# Mutating a minibinder against a plant PWI domain-containing protein

The target was a PWI domain-containing protein from vascular plants (Tracheophyta).

Target sequence: MSGGFFRGTTADQDTRFSNKHAKLLKSQKFPPELENLVDMTKVKMDVMRPWIAHRVTELLGFEDEVLINFIYGLLEEKVVNGKEIQISLTGFMEKNTGKFMKELWTHLLSAQQNASGVPQQFLDAKEEETRKKQEDMDRITRELKRTKEKEGREHDQESVKMLASAIIWVHVLSSNYCRTERLLM

Starting minibinder sequence: SEEEEDALFFIGNIEKILKFLIEKGYVKTKEELEDLAKYLYKKFEKKFPKYAEKYADEFLEIYKKYAKLV

The predicted pose of the binder on its target:
């Protein structure tokens, strides 16, 4: 077989590749979200990349750096077509492809609508985290005040300061840990 | 056959991966390219063992084609 399938031509020029691509485009089930193109200039990819790496790793059960970088490359175009990306990923993500693409496109479409370029779900999660931290701080502050009133000691300010500092330290560490974990670096 | 059509499509997507990762700067040395090509061929061999030997030369030609760009 001299002059084989890829000799002297690219895959895009081979009718066997283009015929299969056309078959998949017609036959594969696409999440409805993929009907929409995404303008990647409106999306803050710095927040999307950690999510993509984490989610792909969760779905596969192992970290596939080659596949993750391929996805980043597919999204580095100005306007992206989700159906084309799904077809490209099917051989590598197999049964997980549709689920991943639906989640990805949901976030990309949401980010495109926000001035920040950040998906709304990411913003909502951060807002909920902040609200829970404030509720925890308010409860702890009330407990510190009740303890101080029960003991009747105004001169034991060092104990209260030390406890408050430790509580602040725990919240700082929890916030930093969550941020580091989301990056999965 | 349908399985061979799927195998050829997979090979075409491998070429796209090599091209994109080189063009985007994720592969900067010939050693990195060789490791990537071995990784991708291993994935093909695992998924389509019947066609691995048949298309091994095609994989080599794809590697050589893009090694010039690194």
């Amino acid at each position: 077989m001299s002059g084989g399938f890829f000799r002297g031509t690219t895959a895009d020029q081979d009718t066997r590749f283009s015929n299969k691509h056309a078959k998949l485009l017609k036959s594969q089930k696409f999440p409805p979200e993929l009907e929409n193109l995404v303008d990647m200039t409106k999306v803050k990819m710095d927040v999307m990349r950690p999510w993509i790496a984490h989610r792909v790793t969760e779905l596969l059960g192992f970290e596939d750096e080659v596949l993750i970088n391929f996805i980043y490359g597919l999204l580095e175009e100005k306007v992206v077509n989700g159906k084309e990306i799904q077809i490209s990923l099917t051989g590598f993500m197999e049964k997980n492809t549709g689920k991943f693409m639906k989640e990805l496109w949901t976030h990309l479409l949401s980010a495109q609508q926000n001035a920040s370029g950040v998906p709304q779900q990411f913003l909502d999660a951060k807002e909920e985290e902040t609200r829970k931290k404030q509720e925890d701080m308010d409860r702890i502050t009330r407990e510190l005040k009740r303890t101080k009133e029960k003991e009747g000691r105004e001169h034991d300010q060092e104990s209260v300061k030390m406890l408050a500092s430790a509580i602040i330290w725990v919240h700082v560490l929890s916030s930093n840990y969550c941020r580091t974990e989301r990056l999965l670096m | 056959s349908e399985e061979e059509e799927d195998a050829l499509f997979f090979i075409g997507n491998i070429e796209k991966i090599l091209k994109f990762l080189i063009e985007k700067g994720y592969v900067k040395t010939k050693e990195e390219l060789e490791d990537l090509a071995k990784y991708l061929y291993k994935k093909f061999e695992k998924k389509f063992p019947k066609y691995a030997e048949k298309y091994a030369d095609e994989f080599l030609e794809i590697y050589k084609k893009y090694a010039k760009l690194v």

All structures and binding effects here were predicted by computer, not measured.

## K47V

In the predictions, K47V appeared to be neutral for binding. On binder helix 2, K47 had formed a salt bridge with target E94 and a hydrogen bond to the backbone of target G91. Valine could make neither and only grazed G91. New contacts elsewhere, including binder I14 against target F92, may have compensated. The starting design remained the incumbent, the best design so far.

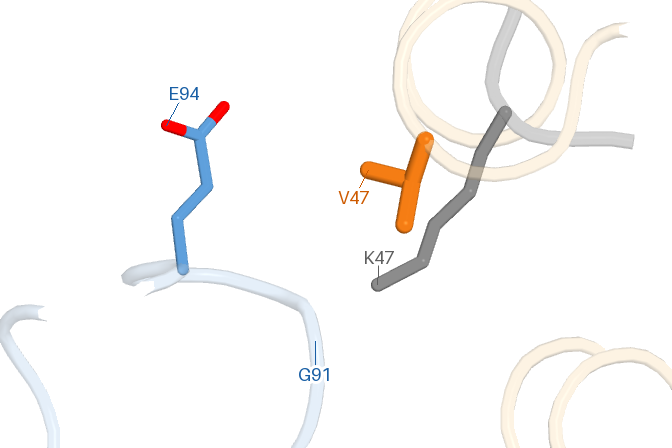
K47V beside target G91 and E94, with the old side chain in gray, the new one in orange and target residues in blue. These views use one predicted model apiece and draw its polar contacts as dashes; the text counts only contacts that most of the models share.

## K16R

Binding-wise, the K16R candidate was predicted to be unchanged. K16, on binder helix 1, had only brushed target F17 and S88. Arginine hydrogen-bonded to S88, but binder E15 lost its bond to the backbone of target A11, possibly an even trade. The mutation was dropped.

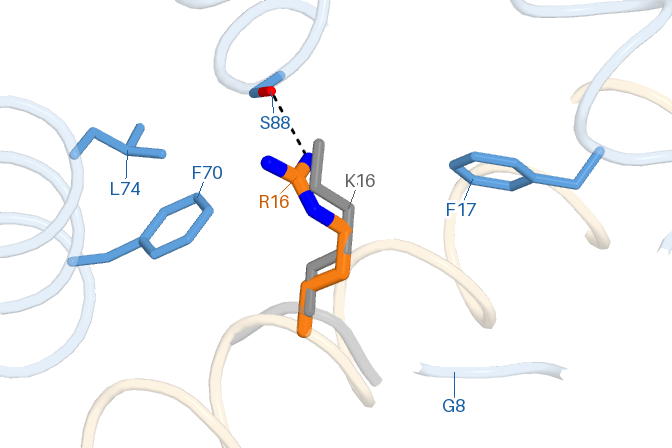
K16R among target G8, F17, F70, L74 and S88.

## I11V

As modelled, the I11V candidate looked like neither a better nor a worse binder than the incumbent. Isoleucine on binder helix 1 had rested against target F6, while the shorter valine met F5 in the same loop. One hydrophobic contact apparently served as well as the other, and I11 stayed.

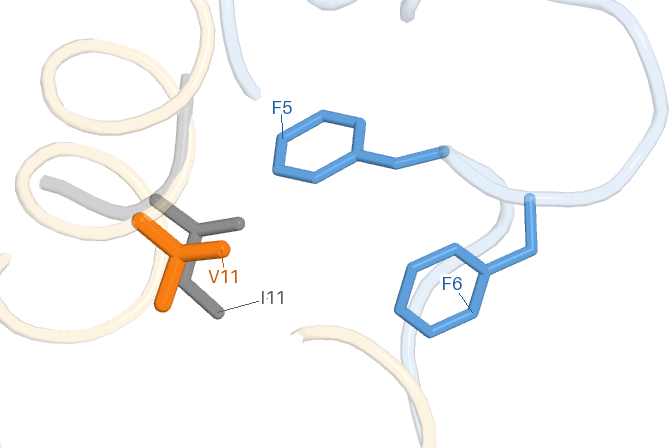
I11V next to target F5 and F6.

## N13V

Grafting N13V onto the incumbent greatly improved its predicted grip on the target. The polar asparagine on binder helix 1 had made only glancing contact with target F17, I87, S88 and F92. Valine settled against target F70, S88 and F92, while binder I11 gained contact with target F5, and binder K16 with target F70.

This aromatic patch probably suited valine because burying an amide without hydrogen-bond partners is costly, whereas burying a hydrocarbon is favorable. The candidate became the incumbent.

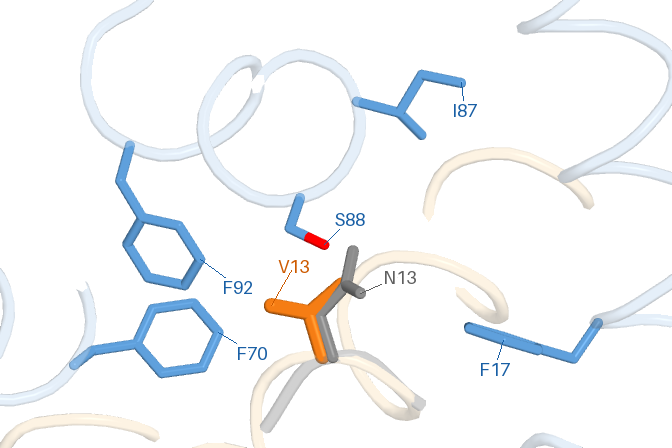
N13V among target F17, F70, I87, S88 and F92.

## K16R on the N13V background

According to the calculations, K16R appeared to compromise binding. Arginine again hydrogen-bonded to target S88, but it gave up the lysine's contact with target F70, and binder I62 lost touch with target F6. The same mutation had been neutral earlier, perhaps because the lysine then had no firm F70 contact to lose. It was not kept.

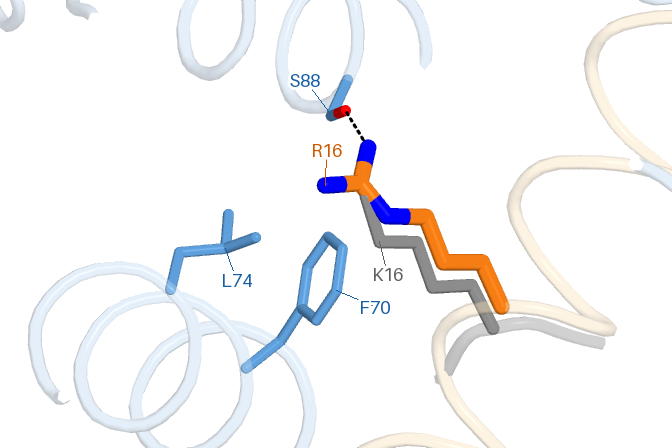
K16R near target F70, L74 and S88.

## K16L

Predicted binding improved with K16L. Leucine retained the contact with target F70 and added target F5 and F6, while binder E15 gained contacts with target T9 and the T10 backbone. The gain came even though binder I11 let go of F5 and F6, and binder E58 of F6.

A branched, uncharged side chain probably fitted among these aromatic rings better than lysine or arginine did. N13V/K16L became the incumbent.

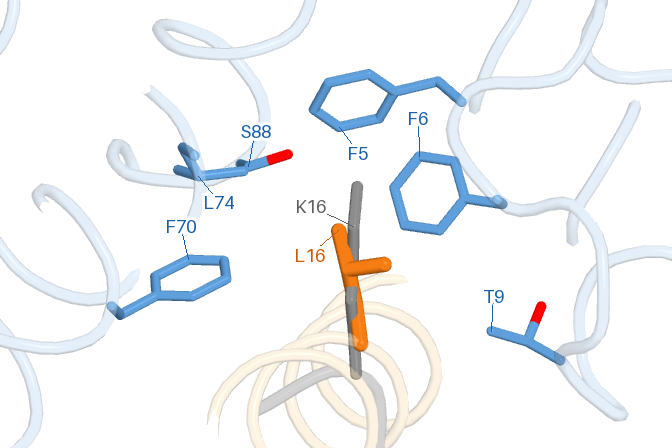
K16L with target residues including F5, F6 and F70.

## Y26F

The Y26F candidate looked level with the incumbent in predicted binding. Y26, in a binder loop, had leaned on target N69, Y72 and E76 and hydrogen-bonded to E76. Phenylalanine, lacking the hydroxyl, kept only N69. Meanwhile, binder K24 moved its salt bridge from target E77 to E76, and binder F20 reached target F70, which may have offset the losses. Tyrosine stayed.

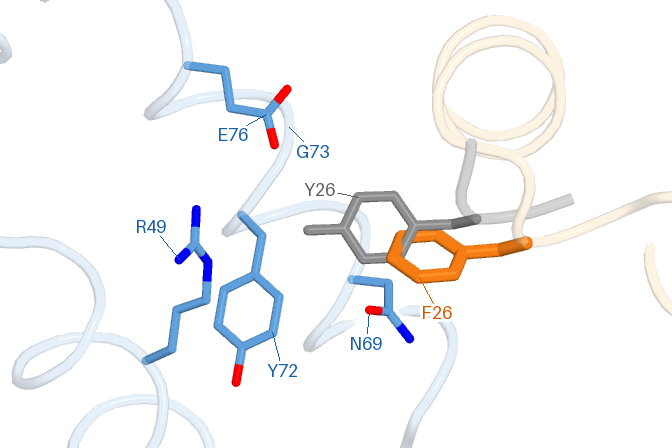
Y26F with target residues including N69, Y72 and E76.

## K19E

Adding K19E to the incumbent sharply loosened its predicted grip. K19, on binder helix 1, had only skimmed the target loop at R7, G8 and T9. The glutamate variant could not be placed reliably on the target, so its contacts were unknown and the loss went unexplained. Simple charge matching would have suggested attraction to R7. The mutation was discarded.

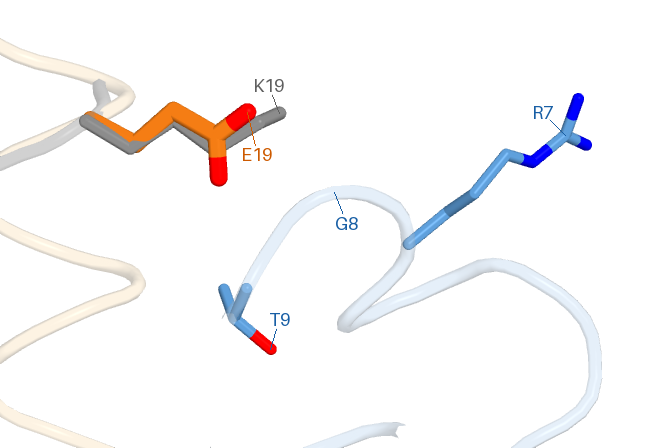
K19E laid onto the earlier design's pose, near target R7, G8 and T9.

## F20V/L36A

In the predictions, F20V/L36A appeared to boost binding. On binder helix 1, F20 had lain against target G73 and L74, whereas valine met G73 and F70. On helix 2, shrinking L36 to alanine nearly removed its contact with target V66, but binder L40 now reached V66 and binder Y39 pressed against target D64.

Smaller side chains may have let both helices seat more snugly, although neither mutation was tried alone and neither could take the credit. Both joined the incumbent.

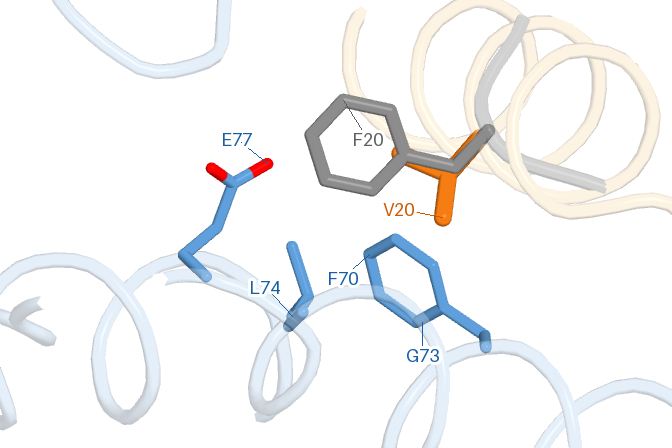
F20V beside target F70, G73, L74 and E77.

## Y26F/K47V

In terms of computed binding, the Y26F/K47V candidate was unchanged. Phenylalanine in the binder loop held target N69 and Y72 but lost E76. Valine on helix 2 surrendered the lysine's bonds to target G91 and E94 and found no lasting partner. These polar interactions apparently added little, perhaps because water competes for them. Neither mutation was kept.

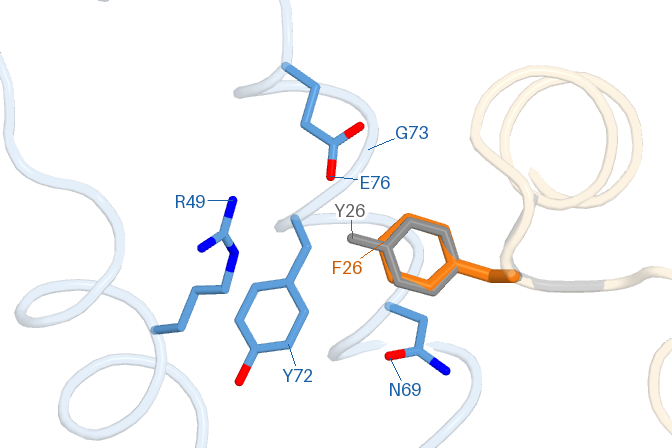
Y26F, from the Y26F/K47V pair, near target N69, Y72 and E76.

## Y39L/Y66L

The modelled Y39L/Y66L candidate looked no stronger or weaker a binder than the incumbent. Y39, on binder helix 2, had hydrogen-bonded to target D64 and lain against D64 and V66, while leucine merely brushed V66. On helix 4, Y66L removed faint contacts with target G8 and T9. Neither tyrosine seemed essential, though a new hydrogen bond from binder E15 to target T10 may have masked a cost. The incumbent stood.

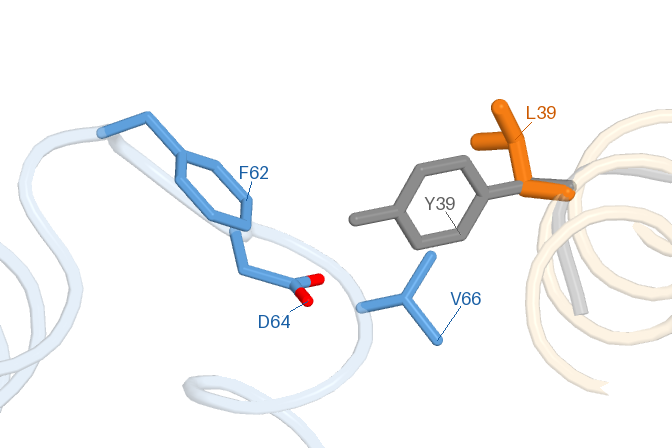
Y39L facing target F62, D64 and V66.

## Y26F on the N13V/K16L/F20V/L36A background

Grafting Y26F alone onto the incumbent left its predicted grip unchanged. The ring still met target N69 and Y72, while the contact and hydrogen bond with target E76 vanished. With nothing gained elsewhere, this was cleaner evidence that the hydroxyl was dispensable. The mutation was not carried forward.

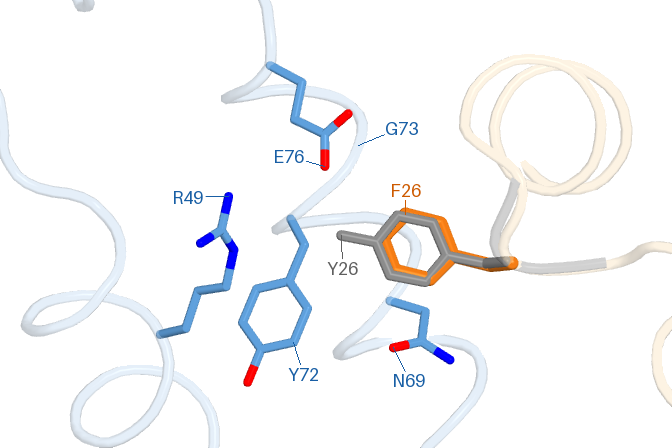
Y26F with target R49, N69, Y72, G73 and E76.

## G12E/K19Y

By calculation, G12E/K19Y appeared neutral for binding. On binder helix 1, glutamate lay against target F6 and F17, which glycine had scarcely reached. Tyrosine lost the hydrogen bonds that K19 by then made to the backbone of target F5 and R7, and formed no stable contact. Binder E23 also sat near the like-charged target E77. Gains and losses may have cancelled, and the pair was dropped.

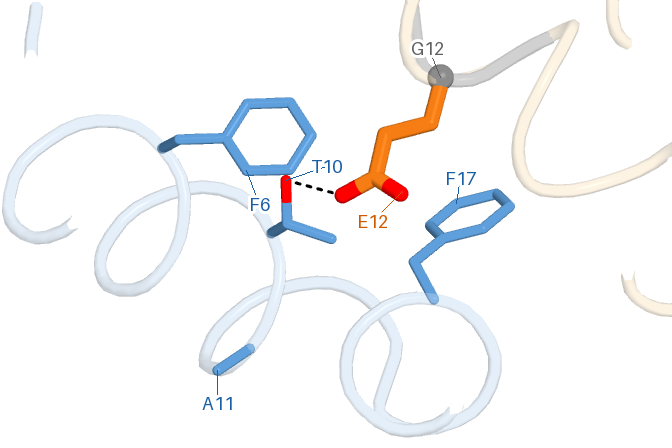
G12E among target F6, T10, A11 and F17.

## L8D/K19W

Binding-wise, the L8D/K19W candidate was predicted to be about the same. On binder helix 1, aspartate exchanged leucine's nonpolar contact with target R16 for salt bridges to target R7 and R16. Tryptophan replaced the lysine's hydrogen bonds with contacts against target G4 and F5. Each position traded one kind of interaction for another with no evident net benefit, so the incumbent remained.

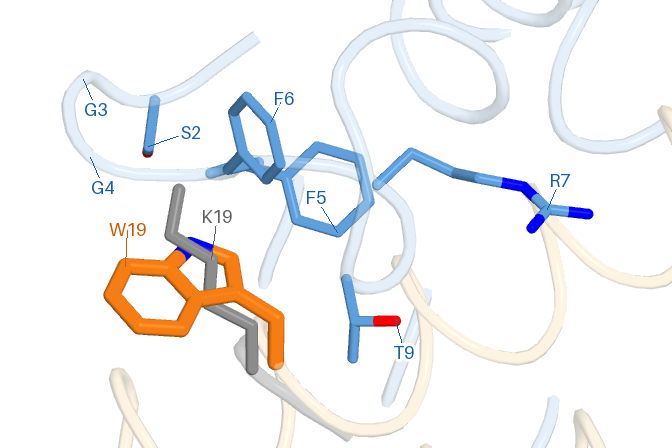
K19W beside target residues including G4, F5 and R7.

## A36V

The A36V candidate looked about equal to the incumbent in predicted affinity. Valine on binder helix 2 restored firm contact with target V66, which alanine had only grazed. That may have been redundant, since binder Y39 and L40 already covered V66. Alanine stayed.

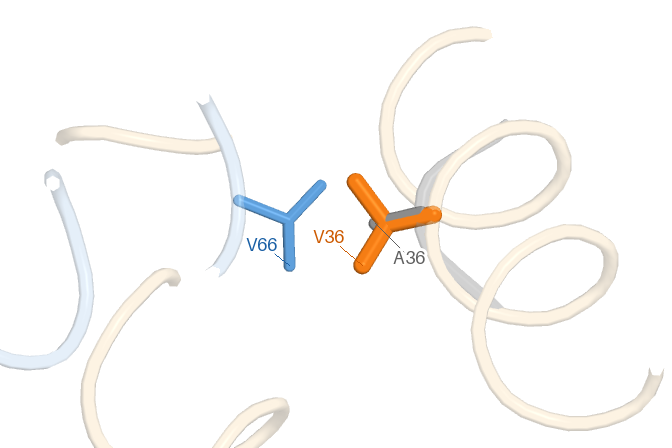
A36V opposite target V66.

## N13V/K16L/F20V/L36A and what the predictions favored

The best design overall carried N13V/K16L/F20V/L36A. It was predicted to bind far better than the start, with a confidently modelled interface.

Final sequence: SEEEEDALFFIGVIELILKVLIEKGYVKTKEELEDAAKYLYKKFEKKFPKYAEKYADEFLEIYKKYAKLV

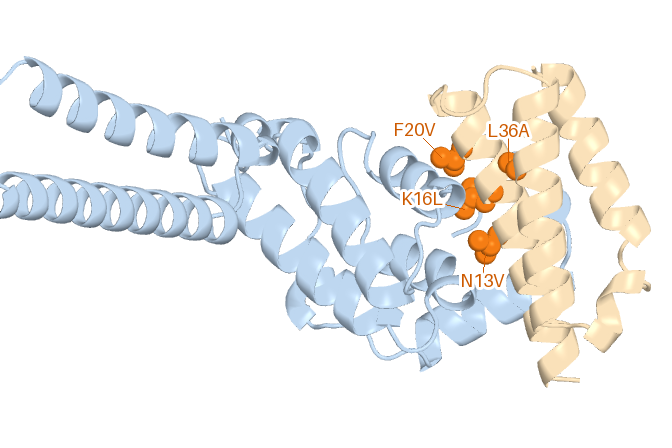
The whole final complex, with the target in pale blue, the binder in pale orange and the side chains that differ from the start as orange spheres.

The predictions favored a hydrophobic face on binder helix 1 against target F5, F6, F70 and F92. Valine at binder position 13 gave the largest gain, and leucine at 16 added to it. Smaller side chains at 20 and 36 helped as a pair, with either alanine or valine acceptable at 36. Binder F9, F10, I17, L21 and L40 extended the nonpolar interface, though none was mutated.

Around that core, hydrogen bonds and salt bridges from binder Y26, Y39 and K47 could be removed at little predicted cost, and the candidate with new salt bridges at position 8 gained nothing. The predictions argued against asparagine at binder position 13, a positive charge at 16 and especially glutamate at 19, where lysine served and aromatic residues were tolerated in paired mutations. Above all, they favored compact hydrocarbon side chains against the target's phenylalanines.